Tuning a minibinder against a type III secretion protein

The target, a type III secretion protein from Kaustia mangrovi (possibly a single domain of it): MVAGALAGLAAATAPPASAGEPDWPSGPYRYMVIDQAVADALAELGRNTGLPVSVSDKVEGRLTGGMPLGTAREFLDRICDAYGLVWYFDGSTLHVSTETEIRTELIELGPHAPDDIAGRLEQLDISDERYPIRIPEDGDVVSVSGPPPYIALIRKTVTAMARARSPRIAREVVDGDAVSVRVFRGRSDGS

The starting binder, 63 residues long: MSEKERLIKIYRALKKELRELEASGNPEENAERIKELKEILEILKDRIRELYIKETGFAYIGF

Folding the sequences together gives this model.
């Protein structure tokens, strides 16, 4: 009897777009360069693939001549390697920065910070393995290394977590009704 | 030299001139030439794109 090992025929569904990896189109990305600024080529990658792209104003350089045929991801990687660039996908926008813009910042965790910052950041799917986040045993600071858009998003998220806990504690729901006990603070209306 | 190669050579020369004029300290003084170059470059882009598609099929082209 032939045991049908048809597991390989299951269609591999692409996961939804998330931080770290955009939902790239399948197949080759055929891009011929005549004489183009690198930043413009990256912007066109976004237009041609339907992926929003934001390019740092520090990105310099010009492309002249054709690119080897490859996927859109390989095109991005090749440009980043050749011009000293890095990228970060925040779940909706691909941010391209220079390697020289990478920095490390310390974010102080206030008294209202959640106990499990790392787990919360992982659940939000905004962290990227290429850009380390370090949380000491005491958990009173977060060290983030990466390009500016990444650091900004991590800082915003950590700060919002602290604010959300503070107003939530102050406004405990008494009997579960819409008596509000307002969501004071972030502009987010506690969906 | 093919028509495509000649047009690319002209395109590169004119685009270089445009970059130099826009980088000068007097872009207002060069406004007519800048406008003229932009118009010519758009015509060249369209023709070069046409020739690429005819030779190789669809490709994205970075100008």
């Amino acid at each position: 009897m032939v045991a049908g090992a048809l597991a390989g025929l299951a269609a591999a569904t692409a996961p939804p777009a998330s931080a770290g990896e955009p939902d790239w189109p399948s197949g080759p990305y055929r891009y011929m360069v005549i004489d183009q600024a690198v930043a413009d080529a990256l912007a066109e990658l976004g237009r041609n693939t339907g992926l929003p792209v934001s390019v740092s104003d520090k990105v310099e350089g010009r492309l002249t001549g054709g690119m080897p045929l490859g996927t859109a991801r390989e095109f991005l990687d090749r440009i980043c390697d050749a011009y000293g660039l890095v990228w970060y996908f925040d779940g909706s926008t691909l941010h391209v920065s220079t390697e020289t813009e990478i920095r490390t910042e310390l974010i102080e965790l206030g008294p209202h910070a959640p106990d499990d910052i790392a787990g919360r950041l992982e659940q939000l799917d905004i962290s990227d393995e290429r850009y380390p986040i370090r949380i000491p045993e005491d958990g009173d600071v977060v060290s983030v290394s990466g390009p500016p858009p990444y650091i900004a998003l991590i800082r915003k998220t950590v700060t919002a977590m602290a604010r959300a806990r503070s107003p939530r504690i102050a406004r405990e729901v008494v009997d579960g009704d819409a008596v509000s006990v307002r969501v004071f603070r972030g502009r987010s209306d506690g969906s | 030299m093919s028509e495509k190669e000649r047009l690319i050579k002209i395109y590169r020369a004119l685009k270089k001139e445009l970059r130099e004029l826009e980088a000068s300290g007097n872009p207002e003084e060069n406004a007519e030439r800048i406008k003229e170059l932009k118009e010519i470059l758009e015509i060249l882009k369209d023709r070069i794109r046409e020739l690429y598609i005819k030779e190789t099929g669809f490709a994205y082209i970075g100008f």

The site centers on a target strand, Y31 to V33, flanked by loop residues R30, I34, D35 and Q36, with N48, R62, T64 and L69 nearby. The binder brings two helices and a short strand of its own. Every structure and binding outcome here comes from computation, not experiment. Each variant is built on and compared with the template, the best design so far.

1. What does Y52F/A59G/I61Q/G62A do? Binder Y52 and I61 pack against target M32 and I34, G62 forms backbone hydrogen bonds with that pair, and A59 grazes target R30 and M32. Result: predicted binding is far weaker, with no reliable pose. A polar group at 61 or crowding at 62 could be responsible, but the four substitutions cannot be separated.

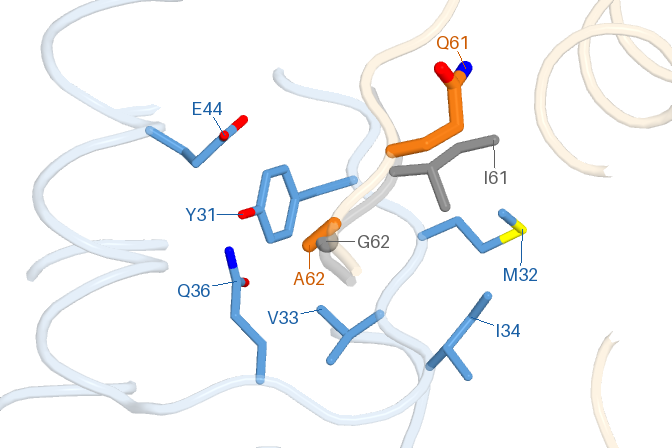
G62A and I61Q beside target M32, V33 and I34, with old side chains gray, new ones orange and target residues blue. In every panel, a dashed line is a polar contact in that particular model; the text follows the consensus of the predictions, so the two can differ.

2. How does Y11K/R19M/F63H fare? Binder Y11 and F63 rest on target I34, while R19 makes a salt bridge with target D35 and leans on the like-charged R62. Result: it ranks far worse, and its placement is uncertain. Putting more polar residues around the greasy I34 is a plausible cost.

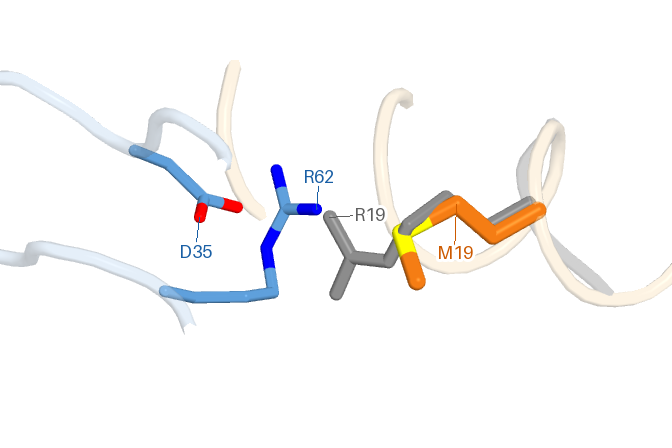
R19M near target D35 and R62, with the variant laid onto the template's pose.

3. What about R19Y alone? This puts an aromatic ring in place of the binder arginine that meets target D35 and R62. Result: the substitution is computed to be unfavorable. Without a dependable pose the cause is unclear, though the rigid ring may fit poorly here.

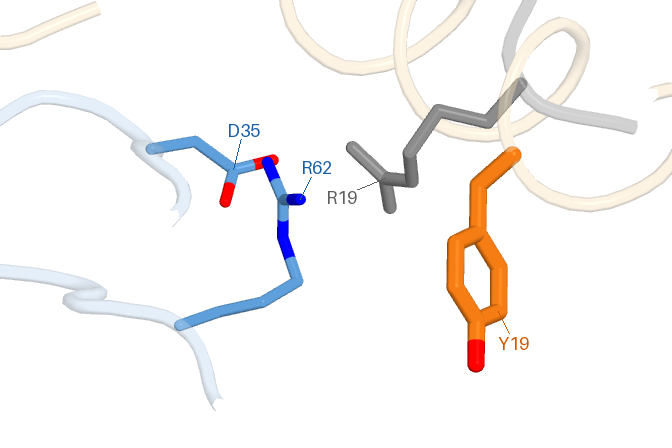
R19Y with target D35 and R62.

4. What happens with I61V? The isoleucine, on the binder's strand, touches target M32 and I34. Result: predicted binding is about the same, and the template stays. Valine keeps only the I34 contact, which appears to be enough from this position.

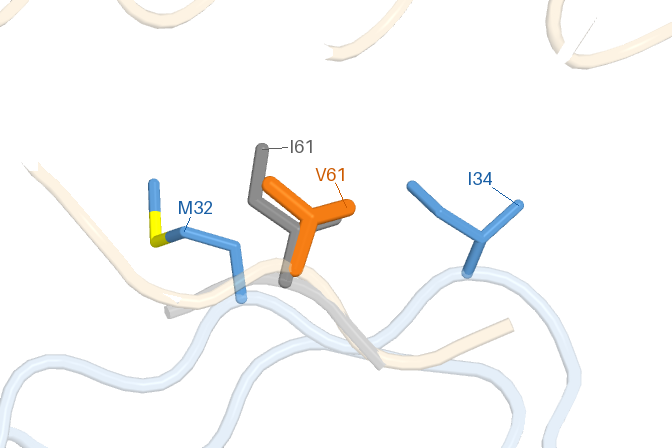
I61V next to target M32 and I34.

5. Where does I8V/R19T/Y52D land? Binder I8 contacts target I34, R19 pairs with target D35, and Y52 covers target M32 and I34. Result: the modelled interaction gets much weaker, and no pose can be trusted. Aspartate's charge against a hydrophobic patch is a likely suspect, though it is not tested alone.

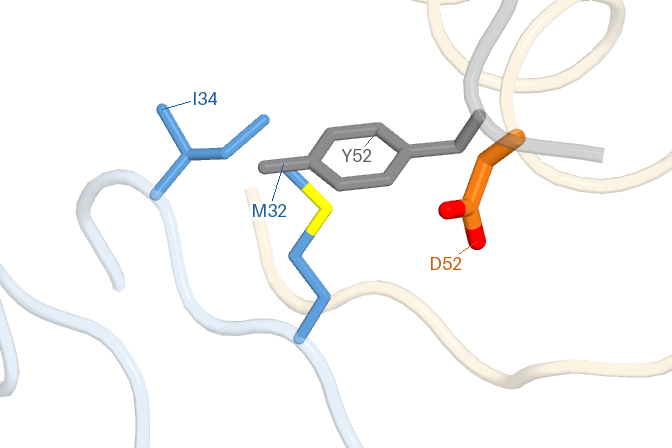
Y52D with target M32 and I34.

6. What is the effect of G62L? The binder's glycine hydrogen-bonds through its backbone to target M32 and I34. Result: this single substitution is predicted to weaken binding sharply, leaving no credible pose. The paired strands probably leave too little room for a side chain.

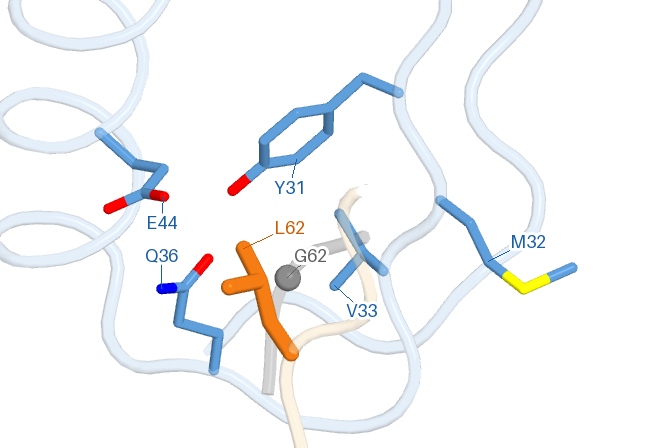
G62L among target Y31, M32, V33, Q36 and E44.

7. How does T56L/A59I/Y60K compare? Binder T56 has no consistent contact, and A59 only brushes target R30 and M32. Y60 pairs its backbone with those two, lies against target Y29, Y31 and N48, and hydrogen-bonds to the N48 backbone. Result: the variant ranks better and becomes the template. I59 packs against target R30, Y31, M32 and L69. K60 retains the strand pairing and the Y31 and N48 packing, with a hydrogen bond to N48, while binder L56 and F58 gain backbone hydrogen bonds to target R30. Fuller packing at 59 may help, but the credit belongs to the set.

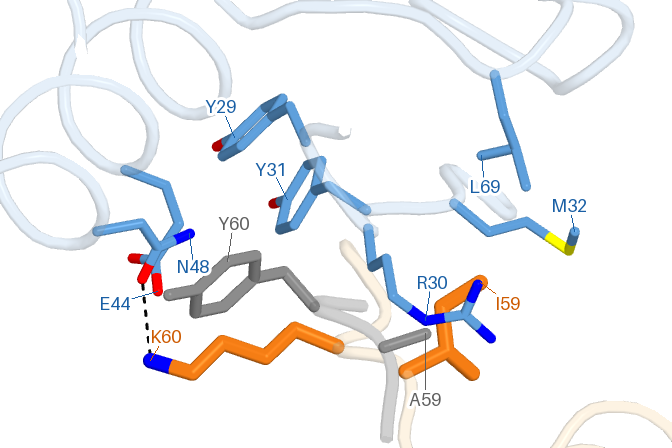
Y60K and A59I with target R30, Y31, M32, N48 and L69.

8. What comes of Y52L/L56K/G62L? Binder Y52 sits on target M32 and I34, G62 pairs with their backbone, and L56 bonds to target R30. Result: predicted binding is much weaker, and the complex is poorly defined. G62L did this alone in variant 6, so little can be said of its companions.

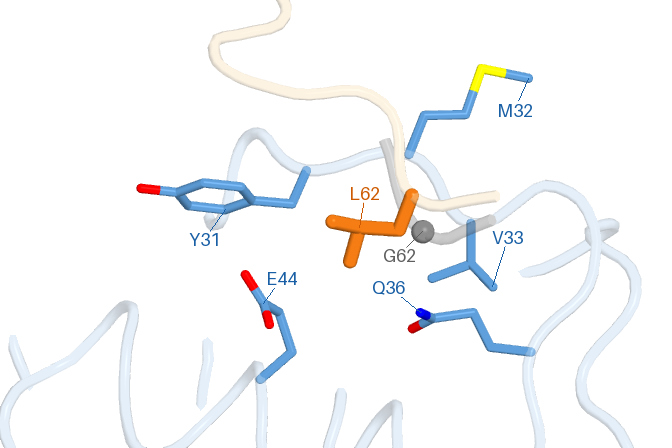
G62L near target Y31, M32, V33 and Q36.

9. What does K15R/R19L/F63E change? Binder K15 hydrogen-bonds to the backbone of target D35, R19 bridges to its side chain, and F63 contacts target I34. Result: the combination is computed to be strongly unfavorable, with no settled pose. Glutamate at 63 may be a poor neighbor for hydrophobic I34, although nothing isolates it.

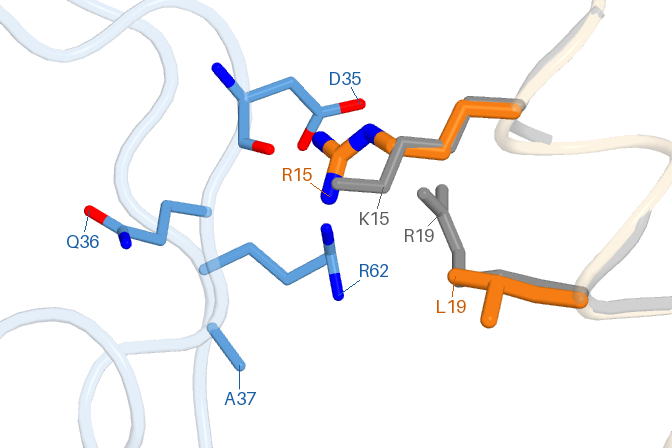
R19L and K15R near target D35 and R62, with the variant superimposed on the template's pose.

10. How about Y11L/L56I/I61Y? Binder Y11 and I61 both touch target I34, and the L56 backbone bonds to target R30. Result: it ranks far worse and cannot be placed with confidence. Tyrosine may be too bulky at 61, where valine was tolerated, but the other substitutions could also contribute.

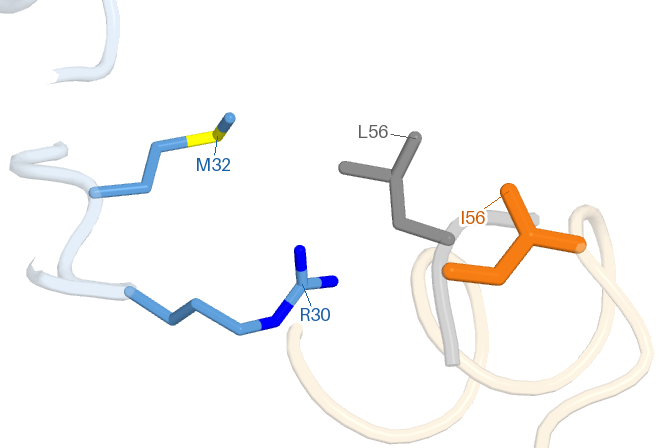
L56I by target R30 and M32, with the variant overlaid on the template's pose.

11. What follows from R49K/I59S/K60Y/G62A? Binder R49 has no lasting contact, I59 packs against target R30, Y31, M32 and L69, K60 bonds to target N48, and G62 pairs with the target's backbone. Result: the modelled interaction gets far weaker, and the pose is unreliable. Tyrosine at 60 was accommodated in the starting design, so lost bulk at 59 or added bulk at 62 seems a likelier cause.

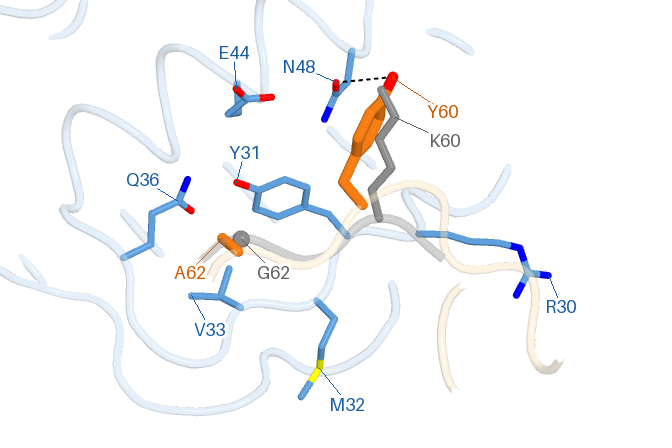
K60Y and G62A along target R30 to V33, with N48.

12. How does Y52F/I59D/K60Q do? Binder Y52 spans target M32 and I34, I59 reaches from target R30 to L69, and K60 engages target Y31 and N48. Result: predicted binding is weaker. F52 keeps only M32, D59 only R30, and Q60 loses N48. Binder K15, L56 and F58 also lose hydrogen bonds, though I48 and F58 gain packing. Shorter, charged aspartate probably cannot stand in for isoleucine's hydrophobic surface.

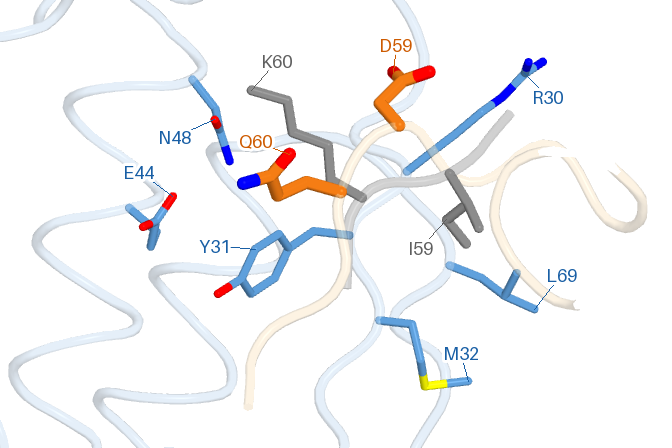
K60Q and I59D with target R30, Y31, M32, N48 and L69.

13. What does I61V do on this template? Here the binder's isoleucine touches just target I34. Result: again the rank is essentially unchanged, and the substitution is not kept. Valine preserves that contact, suggesting either branched side chain serves.

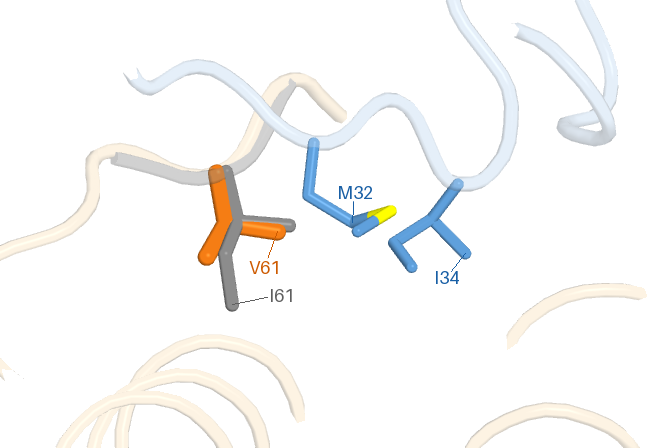
I61V beside target M32 and I34.

14. And R19L by itself? The binder's arginine is attracted to target D35 but lies against the positively charged target R62. Result: predicted binding holds about level, so the template remains. Leucine still packs against R62, but the salt bridge goes, as do the contacts of binder Y11 with target I34 and binder K15 with target D35. Relief from charge repulsion may offset those losses.

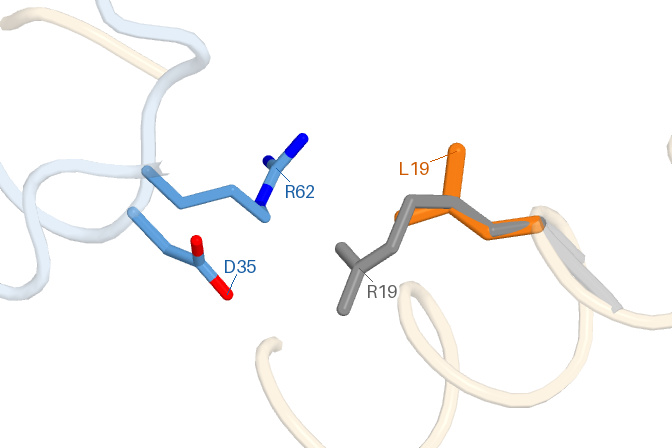
R19L with target D35 and R62.

15. What does K60E bring? The binder's lysine packs against target Y31 and N48 and hydrogen-bonds to N48. Result: the charge reversal is predicted to weaken binding. Packing and strand pairing survive, but the N48 bond disappears. Lysine and tyrosine can donate a hydrogen bond from their side chains and glutamate cannot, which may be the difference.

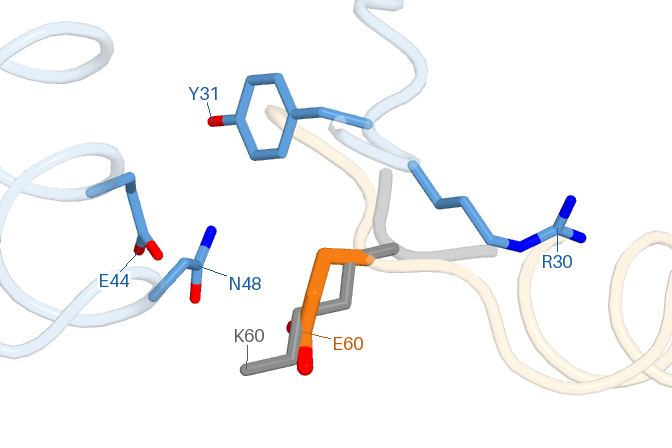
K60E near target Y31, E44 and N48.

16. What about F58P? This binder loop residue meets the target only through a backbone hydrogen bond to R30. Result: the modelled interaction gets stronger, and this is the new template. The bond persists, so contacts do not explain the gain. Proline may stiffen the loop leading into the binder's strand.

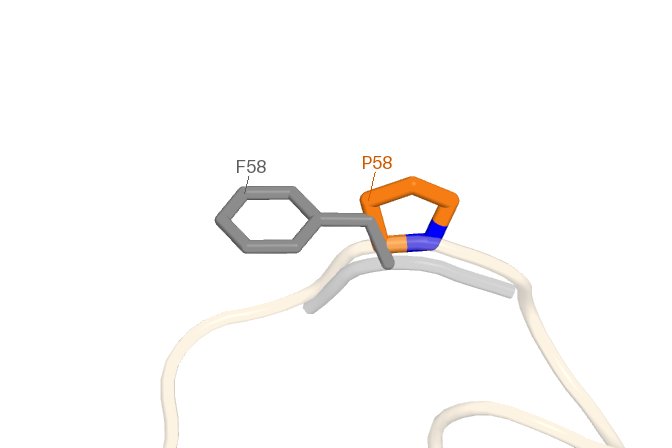
F58P, with no target residue close enough to be drawn.

17. How does R12H/R19L/Y52L/I61V turn out? Binder R12 hydrogen-bonds to the backbone of target I34 and T64, R19 meets target D35 and R62, and Y52 and I61 touch target M32 and I34. Result: it ranks better and is carried forward. H12 packs against target I34, D35 and T64 and hydrogen-bonds to D35. L19 keeps R62, L52 keeps M32 and V61 keeps I34. Binder I48 and L56 pick up target I34 and M32 respectively, while Y11 shifts from I34 to D35 and K15 lets go of D35. R19L and I61V were neutral alone on earlier templates, hinting at H12 or L52, though neither is isolated.

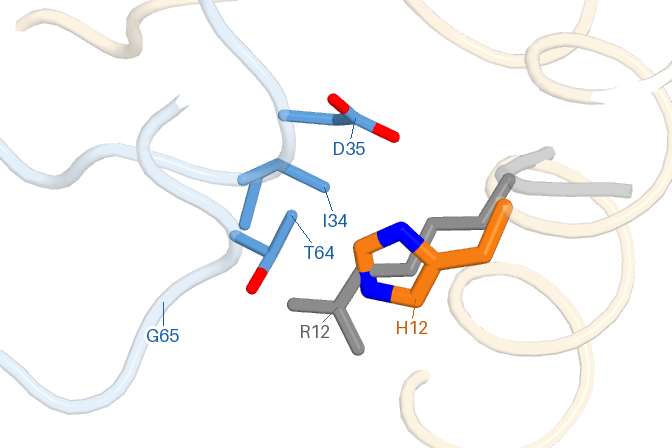
R12H with target I34, D35, T64 and G65.

The best design overall is variant 17, which ranks far better than the start and has a confidently predicted interface: MSEKERLIKIYHALKKELLELEASGNPEENAERIKELKEILEILKDRIRELLIKELGPIKVGF

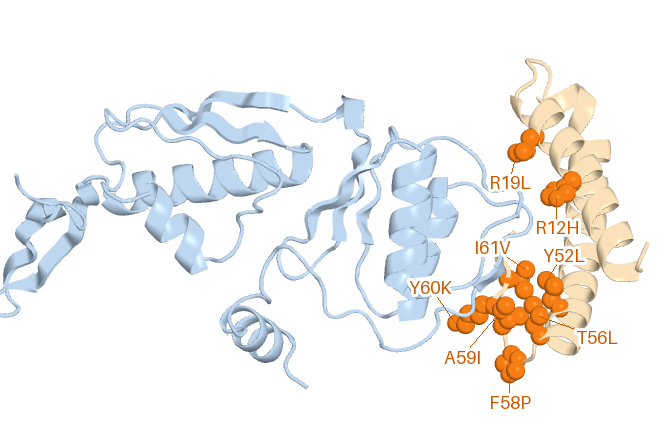
The whole final complex, with the target pale blue, the binder pale orange and side chains that differ from the start as orange spheres.

For this target, the predictions favor a binder strand whose positions 60 and 62 pair with the backbone of target R30, M32 and I34. They favor glycine at 62, isoleucine or valine at 61, and a hydrogen-bond donor such as lysine at 60 for target N48. In the preceding loop, proline suits 58 and a branched hydrophobic residue appears to suit 59.

Around that strand, the best model covers target I34 with binder I8, I48, V61 and F63, and target M32 with leucines at 52 and 56. Histidine at 12 bonds to target D35, and the salt bridge from 19 appears dispensable. The predictions argue against leucine at 62, glutamate at 60 and tyrosine at 19. Less certainly, since these changes came only in combinations, they also disfavor alanine at 62 and polar or charged residues on the hydrophobic surface around target M32 and I34.